Tuning a minibinder against a spider DUF19 protein

The target is a DUF19 domain-containing protein from Araneoidea, possibly just one domain of it: MSQSTPQTQLVTMTKDELIEIVNCIAQSKNQKMCDRFKACDMMMPEQVRMAQVKCEQTITPNQKGQCNENERLYPSNEVISQIFDCITGNTIKLNAEENKKMVEFETCVRSLYVGNCKLPVLAKQ

The starting design is a 66-residue minibinder: DEEERFYSEIFEEIIDNLIRILAKKGSKEAVKYLERMKKKYKNKDKDIYKKIKYLADFLKERLKED

Co-folded model of the target and the binder:
């Protein structure tokens, strides 16, 4: 059994930034936004997508991908954090092509965030 | 309320197009699209312009690291 230090960084954003983005989308009660988030997920490299499927089945086996008054896409920040740690623990170092796909995914979810949530401070960018 | 719904529809269409372009063509074409939309809305809608500029500037910066 190997143990590794959990990653706290994607290619362009921190773990905390991703959790904030995903949580805002998940609590939107807007099925179109959640469907767009799932479309963003499909941009990730196969290695990451396969880890995501495994991790979500393990951590949230009953989630149906709904965003409405009765269900959130993910139930809490803690669940999102657990899924992130599971994915990073089940992936190996990404190559250059995989990193480009991660940038596309991260840009995709940032677009949803600025459209549905808030615009980050532009001076930092 | 009427103006707010109009804004929502415009930017959501831009997001949908961006997703399609990212998925099918990649980041360079996505930047070209964002720059066209940035120019289109520069003098028409300050809020939409700022959101597009944020995304365009962000993605352009990442392409420089290639």
């Amino acid at each position: 059994m190997s143990q590794s230090t959990p990653q706290t960084q994607l290619v362009t954003m921190t773990k905390d930034e991703l959790i904030e983005i995903v949580n805002c989308i998940a609590q939107s009660k807007n099925q179109k936004m959640c469907d767009r988030f799932k479309a963003c997920d499909m941009m990730m490299p196969e290695q990451v997508r396969m880890a995501q499927v495994k991790c979500e089945q393990t951590i949230t086996p009953n989630q149906k991908g709904q965003c409405n008054e009765n269900e959130r896409l993910y139930p809490s920040n803690e669940v999102i954090s657990q899924i992130f740690d599971c994915i990073t623990g089940n992936t190996i170092k990404l190559n250059a092509e995989e990193n480009k796909k991660m940038v596309e995914f991260e840009t995709c979810v940032r677009s949803l965030y600025v459209g549905n949530c808030k615009l980050p401070v532009l001076a930092k960018q | 309320d009427e103006e707010e719904r109009f804004y929502s529809e415009i930017f959501e269409e831009i997001i949908d197009n961006l997703i399609r372009i990212l998925a099918k063509k990649g980041s360079k074409e996505a930047v070209k699209y964002l720059e066209r939309m940035k120019k289109k809305y520069k003098n028409k809608d300050k809020d939409i312009y700022k959101k597009i500029k944020y995304l365009a500037d962000f993605l352009k910066e990442r392409l420089k690291e290639d």

The site is mostly helical. Binder helix 1 lays Phe11, Ile15, Ile19 and Leu22 along a strip running from target Val114 past Ser111 and Cys108 to Met43, while its Glu12 and Asp16 pair with target Arg36. Binder helix 3 lies alongside, covering target Val103, Thr107 and Arg110 and reaching the loops around Thr12 and Leu119. Every structure here is predicted, and every binding outcome is inferred from those models rather than measured. Each variant is made from the best design so far, the parent sequence.

The Y54L mutation severely compromises predicted affinity. Binder Tyr54, on helix 3, hydrogen-bonds to target Arg110 and rests against Val114, Leu119, Pro120 and Leu122. Leucine is shorter, has no polar group, and holds none of these contacts.

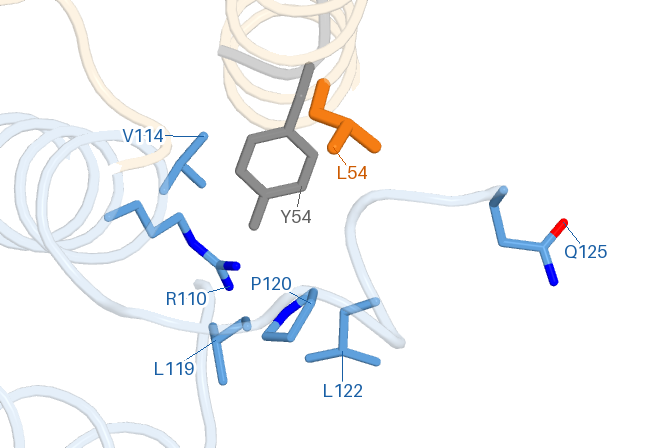
Y54L, with the old side chain gray, the new one orange, and target residues including Arg110, Val114 and Leu119 blue. Each close-up shows one of several predicted models, with close polar atoms joined by dashes; only those that persist from model to model count as bonds in the text.

The K51R variant's modelled binding parallels that of the parent sequence. Like lysine, arginine at this helix 3 position touches target Val114 and hydrogen-bonds to its backbone. It also reaches target Leu119, but neither that nor the new contacts elsewhere bring a clear gain, so lysine stays.

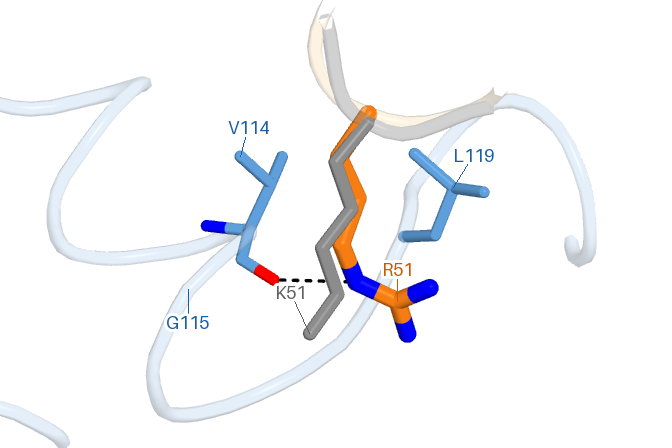
K51R beside target Val114, Gly115 and Leu119.

With D16S+I19D+Y54H+L55Y, the binder is expected to be far looser than the parent sequence. It cannot be placed reliably on the target. The mutations remove a partner of target Arg36, put a charge where binder Ile19 meets target Met43 and Cys108, and reshape two residues facing target Arg110. Any of these could be responsible.

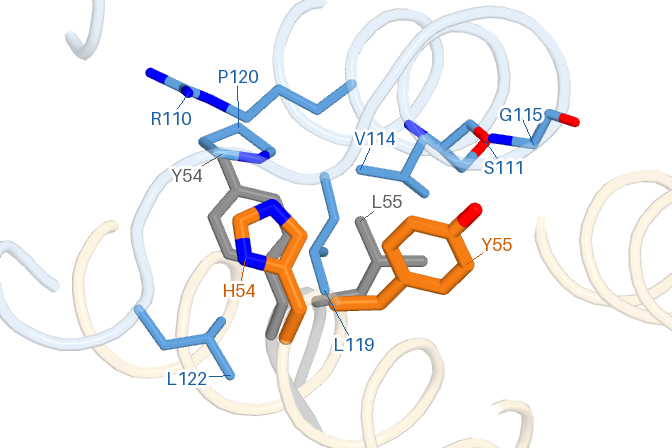
L55Y and Y54H laid onto the parent pose, near target Arg110, Ser111 and Val114.

Benchmarked against the parent sequence, the D16Q variant ranks far lower for predicted binding. Glutamine remains polar but lacks the charge that binder Asp16 uses to pair with target Arg36, and no convincing binding mode emerges. That salt bridge looks like an anchor for helix 1.

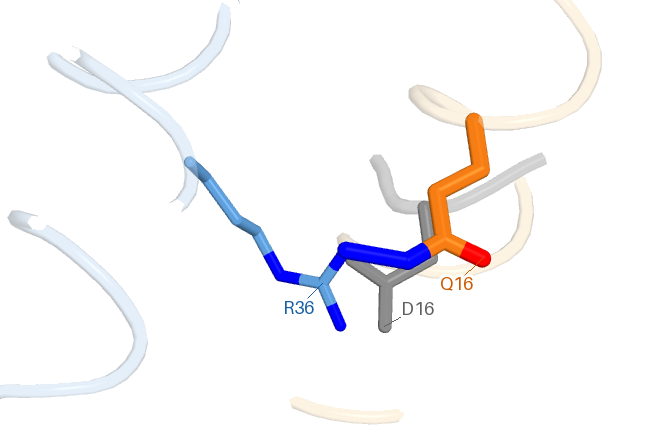
D16Q and target Arg36.

The E12A+I15K+L18F+K50I mutations sharply reduce computed affinity. Again the complex is too uncertain to read. Losing the bridge from binder Glu12 to target Arg36 is one plausible cause, and crowding target Ser111 with lysine and phenylalanine is another. Binder Lys50 only grazes target Leu119 in the parent, though its share cannot be separated out.

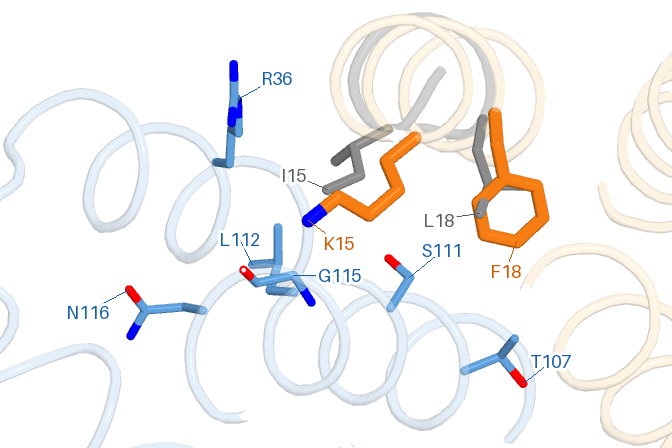
I15K and L18F near target Arg36, Thr107 and Ser111.

The L55M variant's predicted binding falls far short of the parent sequence. On helix 3, Leu55 sits against target Arg110, Ser111 and Val114. Methionine keeps the first two but trades Val114 for Thr107, and binder Phe11 also loses Val114. The penalty is large for so modest a rearrangement, which suggests that leucine's branched shape matters here.

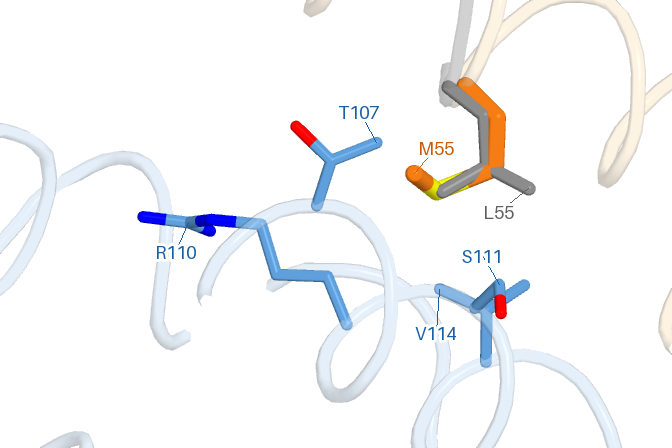
L55M among target Thr107, Arg110, Ser111 and Val114.

With E12D, the binder is predicted to be on par with the parent sequence. Aspartate is one methylene shorter, yet still lies against target Arg36 and forms the salt bridge. Either acid seems to serve, and Glu12 is retained.

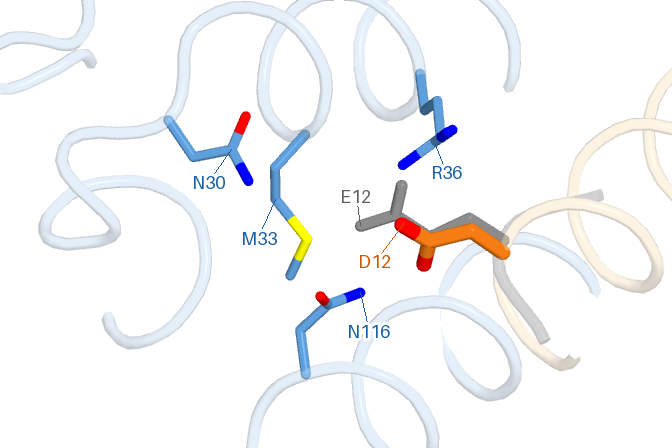
E12D with target Met33, Arg36 and Asn116.

Set against the parent sequence, the I15M variant ranks about equally for modelled binding. Methionine keeps isoleucine's contact with target Ser111 and extends to Arg36 and Leu112, while binder Leu55 slips off target Val114. The gains and the loss may cancel, and Ile15 stays.

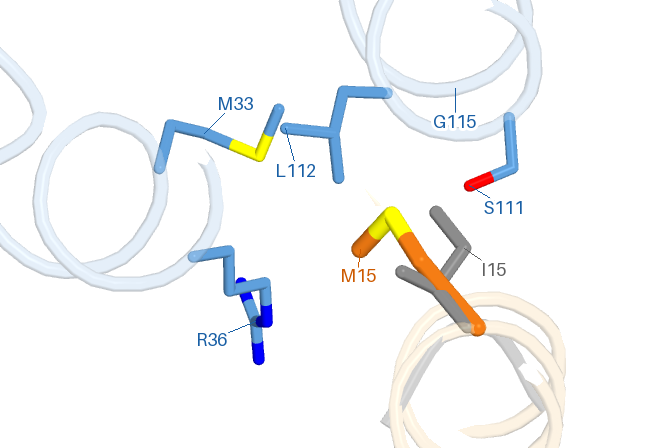
I15M near target Arg36, Ser111 and Leu112.

The A23K mutation boosts predicted affinity. Alanine at this helix 1 position scarcely reaches target Met43, whereas lysine lies against it, presumably using the hydrocarbon part of its long side chain. Binder Phe58 also moves from target Thr12 to Glu106 and Thr107, so the benefit may not be wholly local. Lys23 joins the parent sequence.

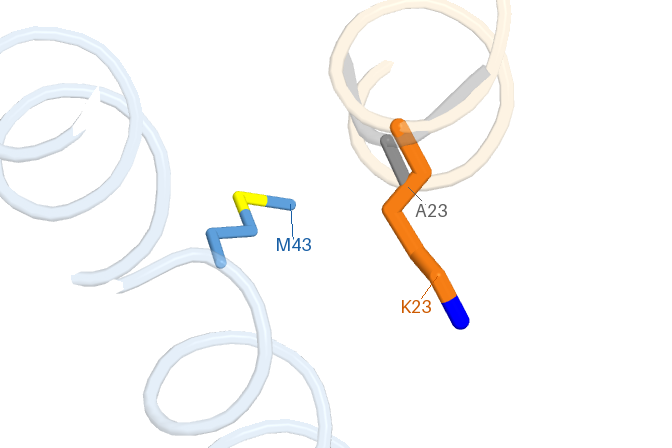
A23K and target Met43.

The E2Y+E3K+E4M+D66L variant's computed binding outperforms the parent sequence. Binder positions 2 to 4 make no lasting target contact before or after. At the C-terminus, however, an unengaged aspartate becomes a leucine that settles on target Asn99, Lys100 and Val103. Binder Ser27 also gains a backbone hydrogen bond to target Glu104, while binder Leu22 leaves target Thr107. Leu66 is the most visible explanation, but no variant isolates it. All four mutations are carried forward.

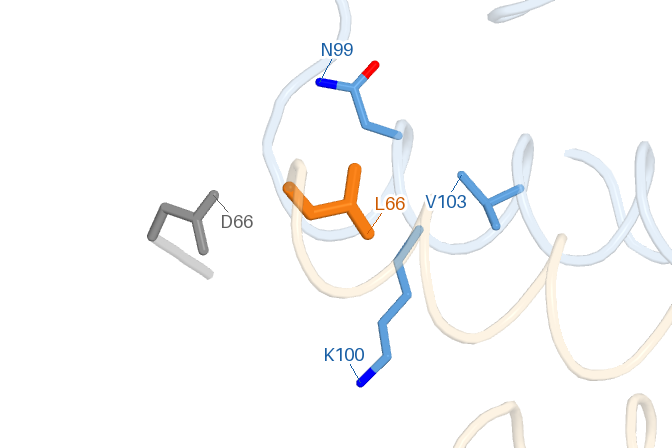
D66L with target Asn99, Lys100 and Val103, the old binder laid onto the new pose.

With F11I+E12K+I15V+K51R, binding is expected to be much looser than for the parent sequence. The binder docks differently: its positions 11 and 12 leave the target, Val15 meets target Val114, and Arg51 pairs with target Glu104. Since K51R alone was tolerated earlier, suspicion falls on helix 1, which loses an aromatic ring and reverses a charge facing target Arg36.

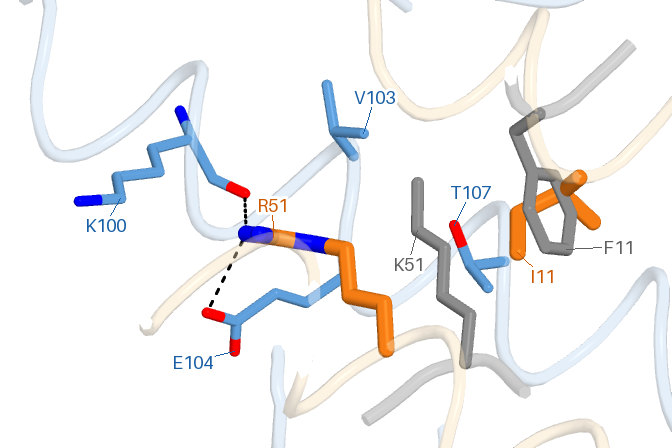
K51R and F11I with target Lys100, Val103 and Glu104, the old binder laid onto the new pose.

Compared with the parent sequence, the F58N+R62E+L63Y+E65S variant ranks far lower for predicted binding. On helix 3, Asn58 hydrogen-bonds to target Arg110 but gives up the ring's packing against Glu106 and Thr107. Binder Glu62 lacks arginine's hydrogen bond to target Thr12, and binder Tyr63 and Ser65 find no stable partner. The new polar contact apparently cannot make up for the losses.

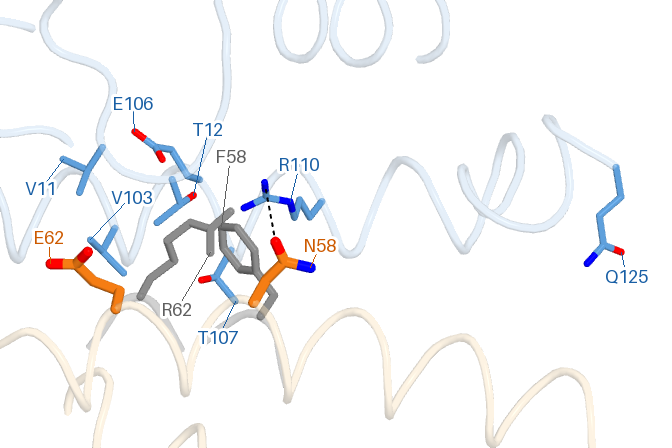
R62E and F58N near target Thr12, Val103, Thr107 and Arg110.

The S27W mutation compromises modelled affinity. Tryptophan on helix 2 keeps serine's packing and backbone hydrogen bond with target Glu104, but its bulk finds no further partner. Meanwhile binder Leu66 loses target Val103, hinting that the large ring disturbs the nearby C-terminus.

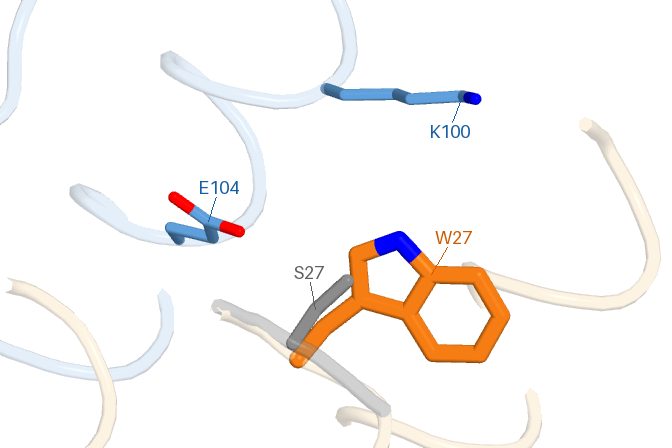
S27W beside target Lys100 and Glu104.

The R62Q variant's predicted binding greatly underperforms the parent sequence. Glutamine still touches target Thr12 and Val103, and it removes a positive charge close to target Arg110, which one might expect to help. But the hydrogen bond to Thr12 goes, as does the link from binder Ser27 to target Glu104. Arginine's reach and hydrogen bonding seem to outweigh the repulsion.

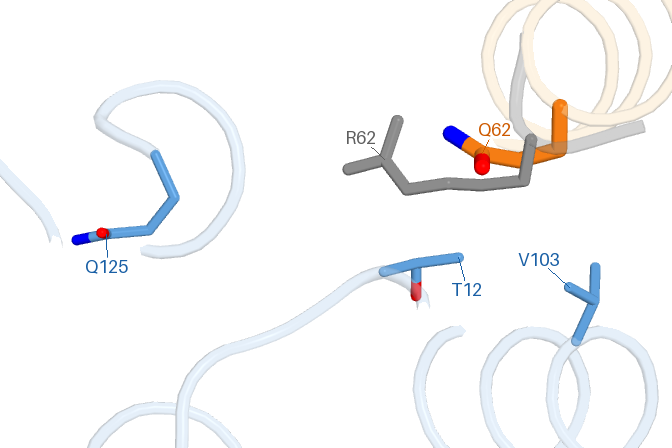
R62Q with target Thr12 and Val103.

With D16W+K51L+R62T+L63Y, the binder is computed to be far looser than the parent sequence. There is no dependable docking to inspect. Three of the replaced side chains make polar links in the parent, to target Arg36, the Val114 backbone and Thr12. Judging from the single mutations at binder positions 16 and 62, either of those losses could be costly alone.

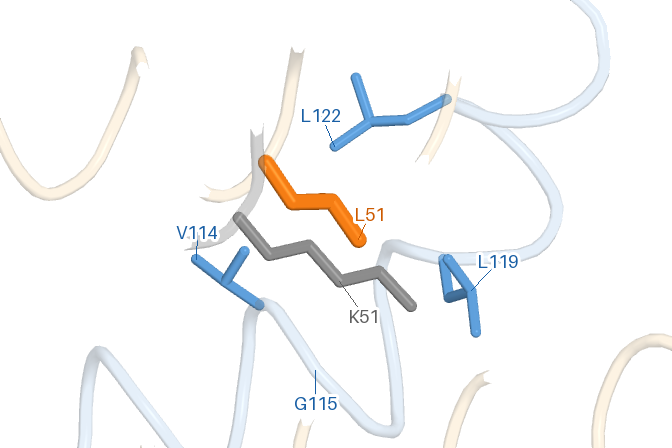
K51L near target Val114, Gly115 and Leu119.

Benchmarked against the parent sequence, the Y54E variant ranks about equally for predicted binding. Glutamate keeps contact with target Val114 and gives up Leu119, Pro120 and Leu122, but forms salt bridges with Arg110 and Lys118. Charge pairing appears to compensate for the lost ring, something leucine could not offer. With no clear gain, Tyr54 stays.

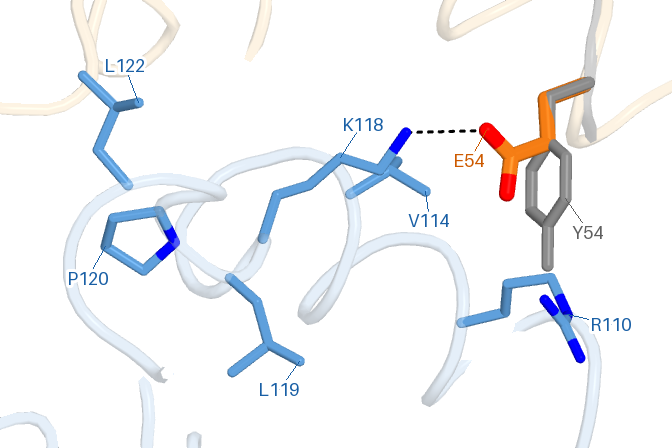
Y54E with target Arg110, Val114, Lys118 and Leu119.

The I15Q+I19S+L22V+L63E mutations heavily compromise expected affinity. Binder Gln15 hydrogen-bonds to target Arg36 and the Cys108 backbone, but the smaller Ser19 and Val22 largely abandon target Met43 and Cys108. Binder Lys23 loses Met43 too, Glu12 switches its salt bridge to target Lys32, and Glu63 engages nothing. Stripping the hydrophobic face of helix 1 probably costs more than the hydrogen bonds return.

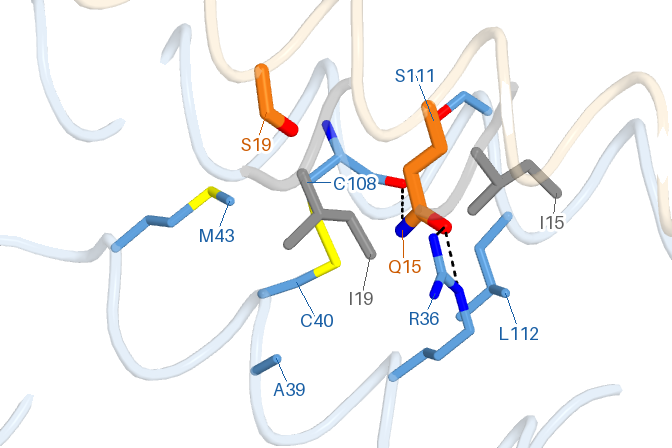
I15Q and I19S near target Arg36, Met43, Cys108 and Ser111.

The F11Q+K23Y+S27R+K51Y variant's modelled binding lags far behind the parent sequence. Binder Arg27 gains a salt bridge to target Glu104, and Tyr23 still covers target Met43. However, Gln11 loses the contacts with target Val114 and Gly115, and Tyr51 drops the hydrogen bond to the Val114 backbone. The binder shifts, perhaps because both holds on Val114 are gone, and its Tyr54 no longer hydrogen-bonds to target Arg110.

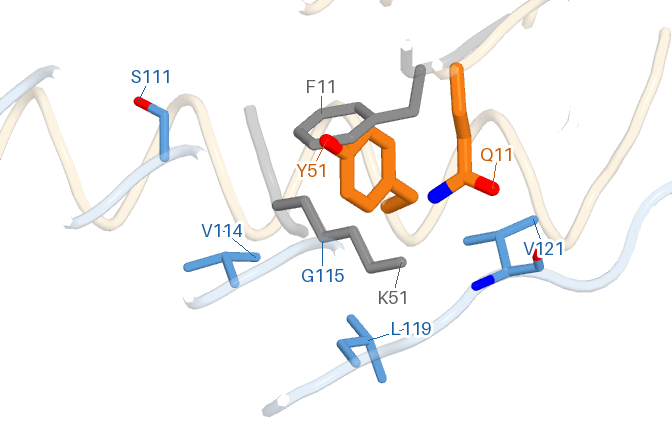
K51Y and F11Q near target Val114, Gly115 and Leu119.

With D16R, the binder is predicted to be much looser than the parent sequence. A positive side chain replaces the acid that pairs with target Arg36, and the binder's position becomes uncertain. Together with D16Q, this points to a need for negative charge at position 16.

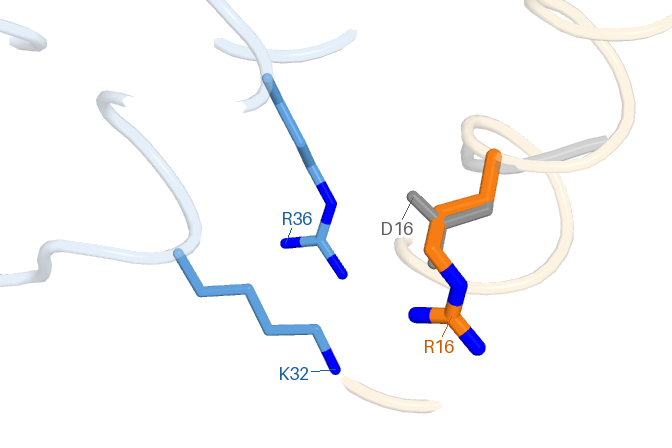
D16R laid onto the parent pose, beside target Lys32 and Arg36.

The best design overall carries E2Y+E3K+E4M+A23K+D66L. Its predicted binding is far better than that of the starting design, and its interface is modelled with confidence: DYKMRFYSEIFEEIIDNLIRILKKKGSKEAVKYLERMKKKYKNKDKDIYKKIKYLADFLKERLKEL

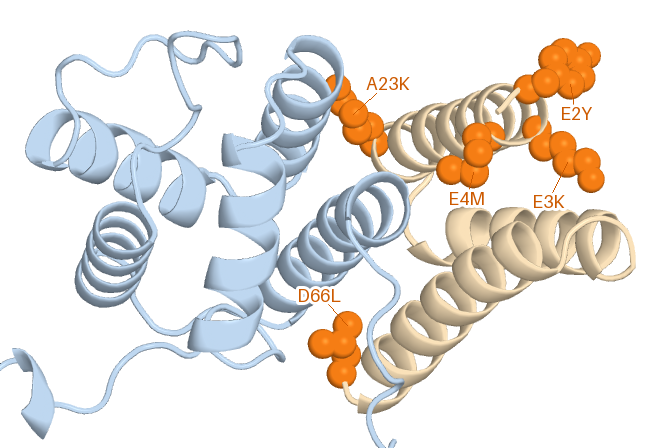
The final complex, with the target pale blue, the binder pale orange, and side chains that differ from the start as orange spheres.

The predictions favor a binder that combines hydrophobic packing with a few well-placed polar links. On helix 1, that means Asp16 and either acid at position 12 facing target Arg36, and isoleucine or methionine at 15 over target Ser111. Binder Phe11 covers target Val114 and Gly115, and binder Ile19 and Leu22 cover target Met43 and Cys108, although these three were only ever changed in combination. Lysine at 23 extends the packing on Met43.

On helix 3, the models favor lysine or arginine at 51 for the backbone of target Val114, tyrosine or glutamate at 54 for target Arg110, leucine at 55, and arginine at 62 for target Thr12. Binder Phe58 and a hydrophobic Leu66 near target Val103 also look useful, again on evidence from combined mutations. The changes to avoid are neutralizing or reversing the charge at binder position 16, making the hydrophobic face of helix 1 small or polar, placing tryptophan at 27, and giving up the polar contact at 54 or 62.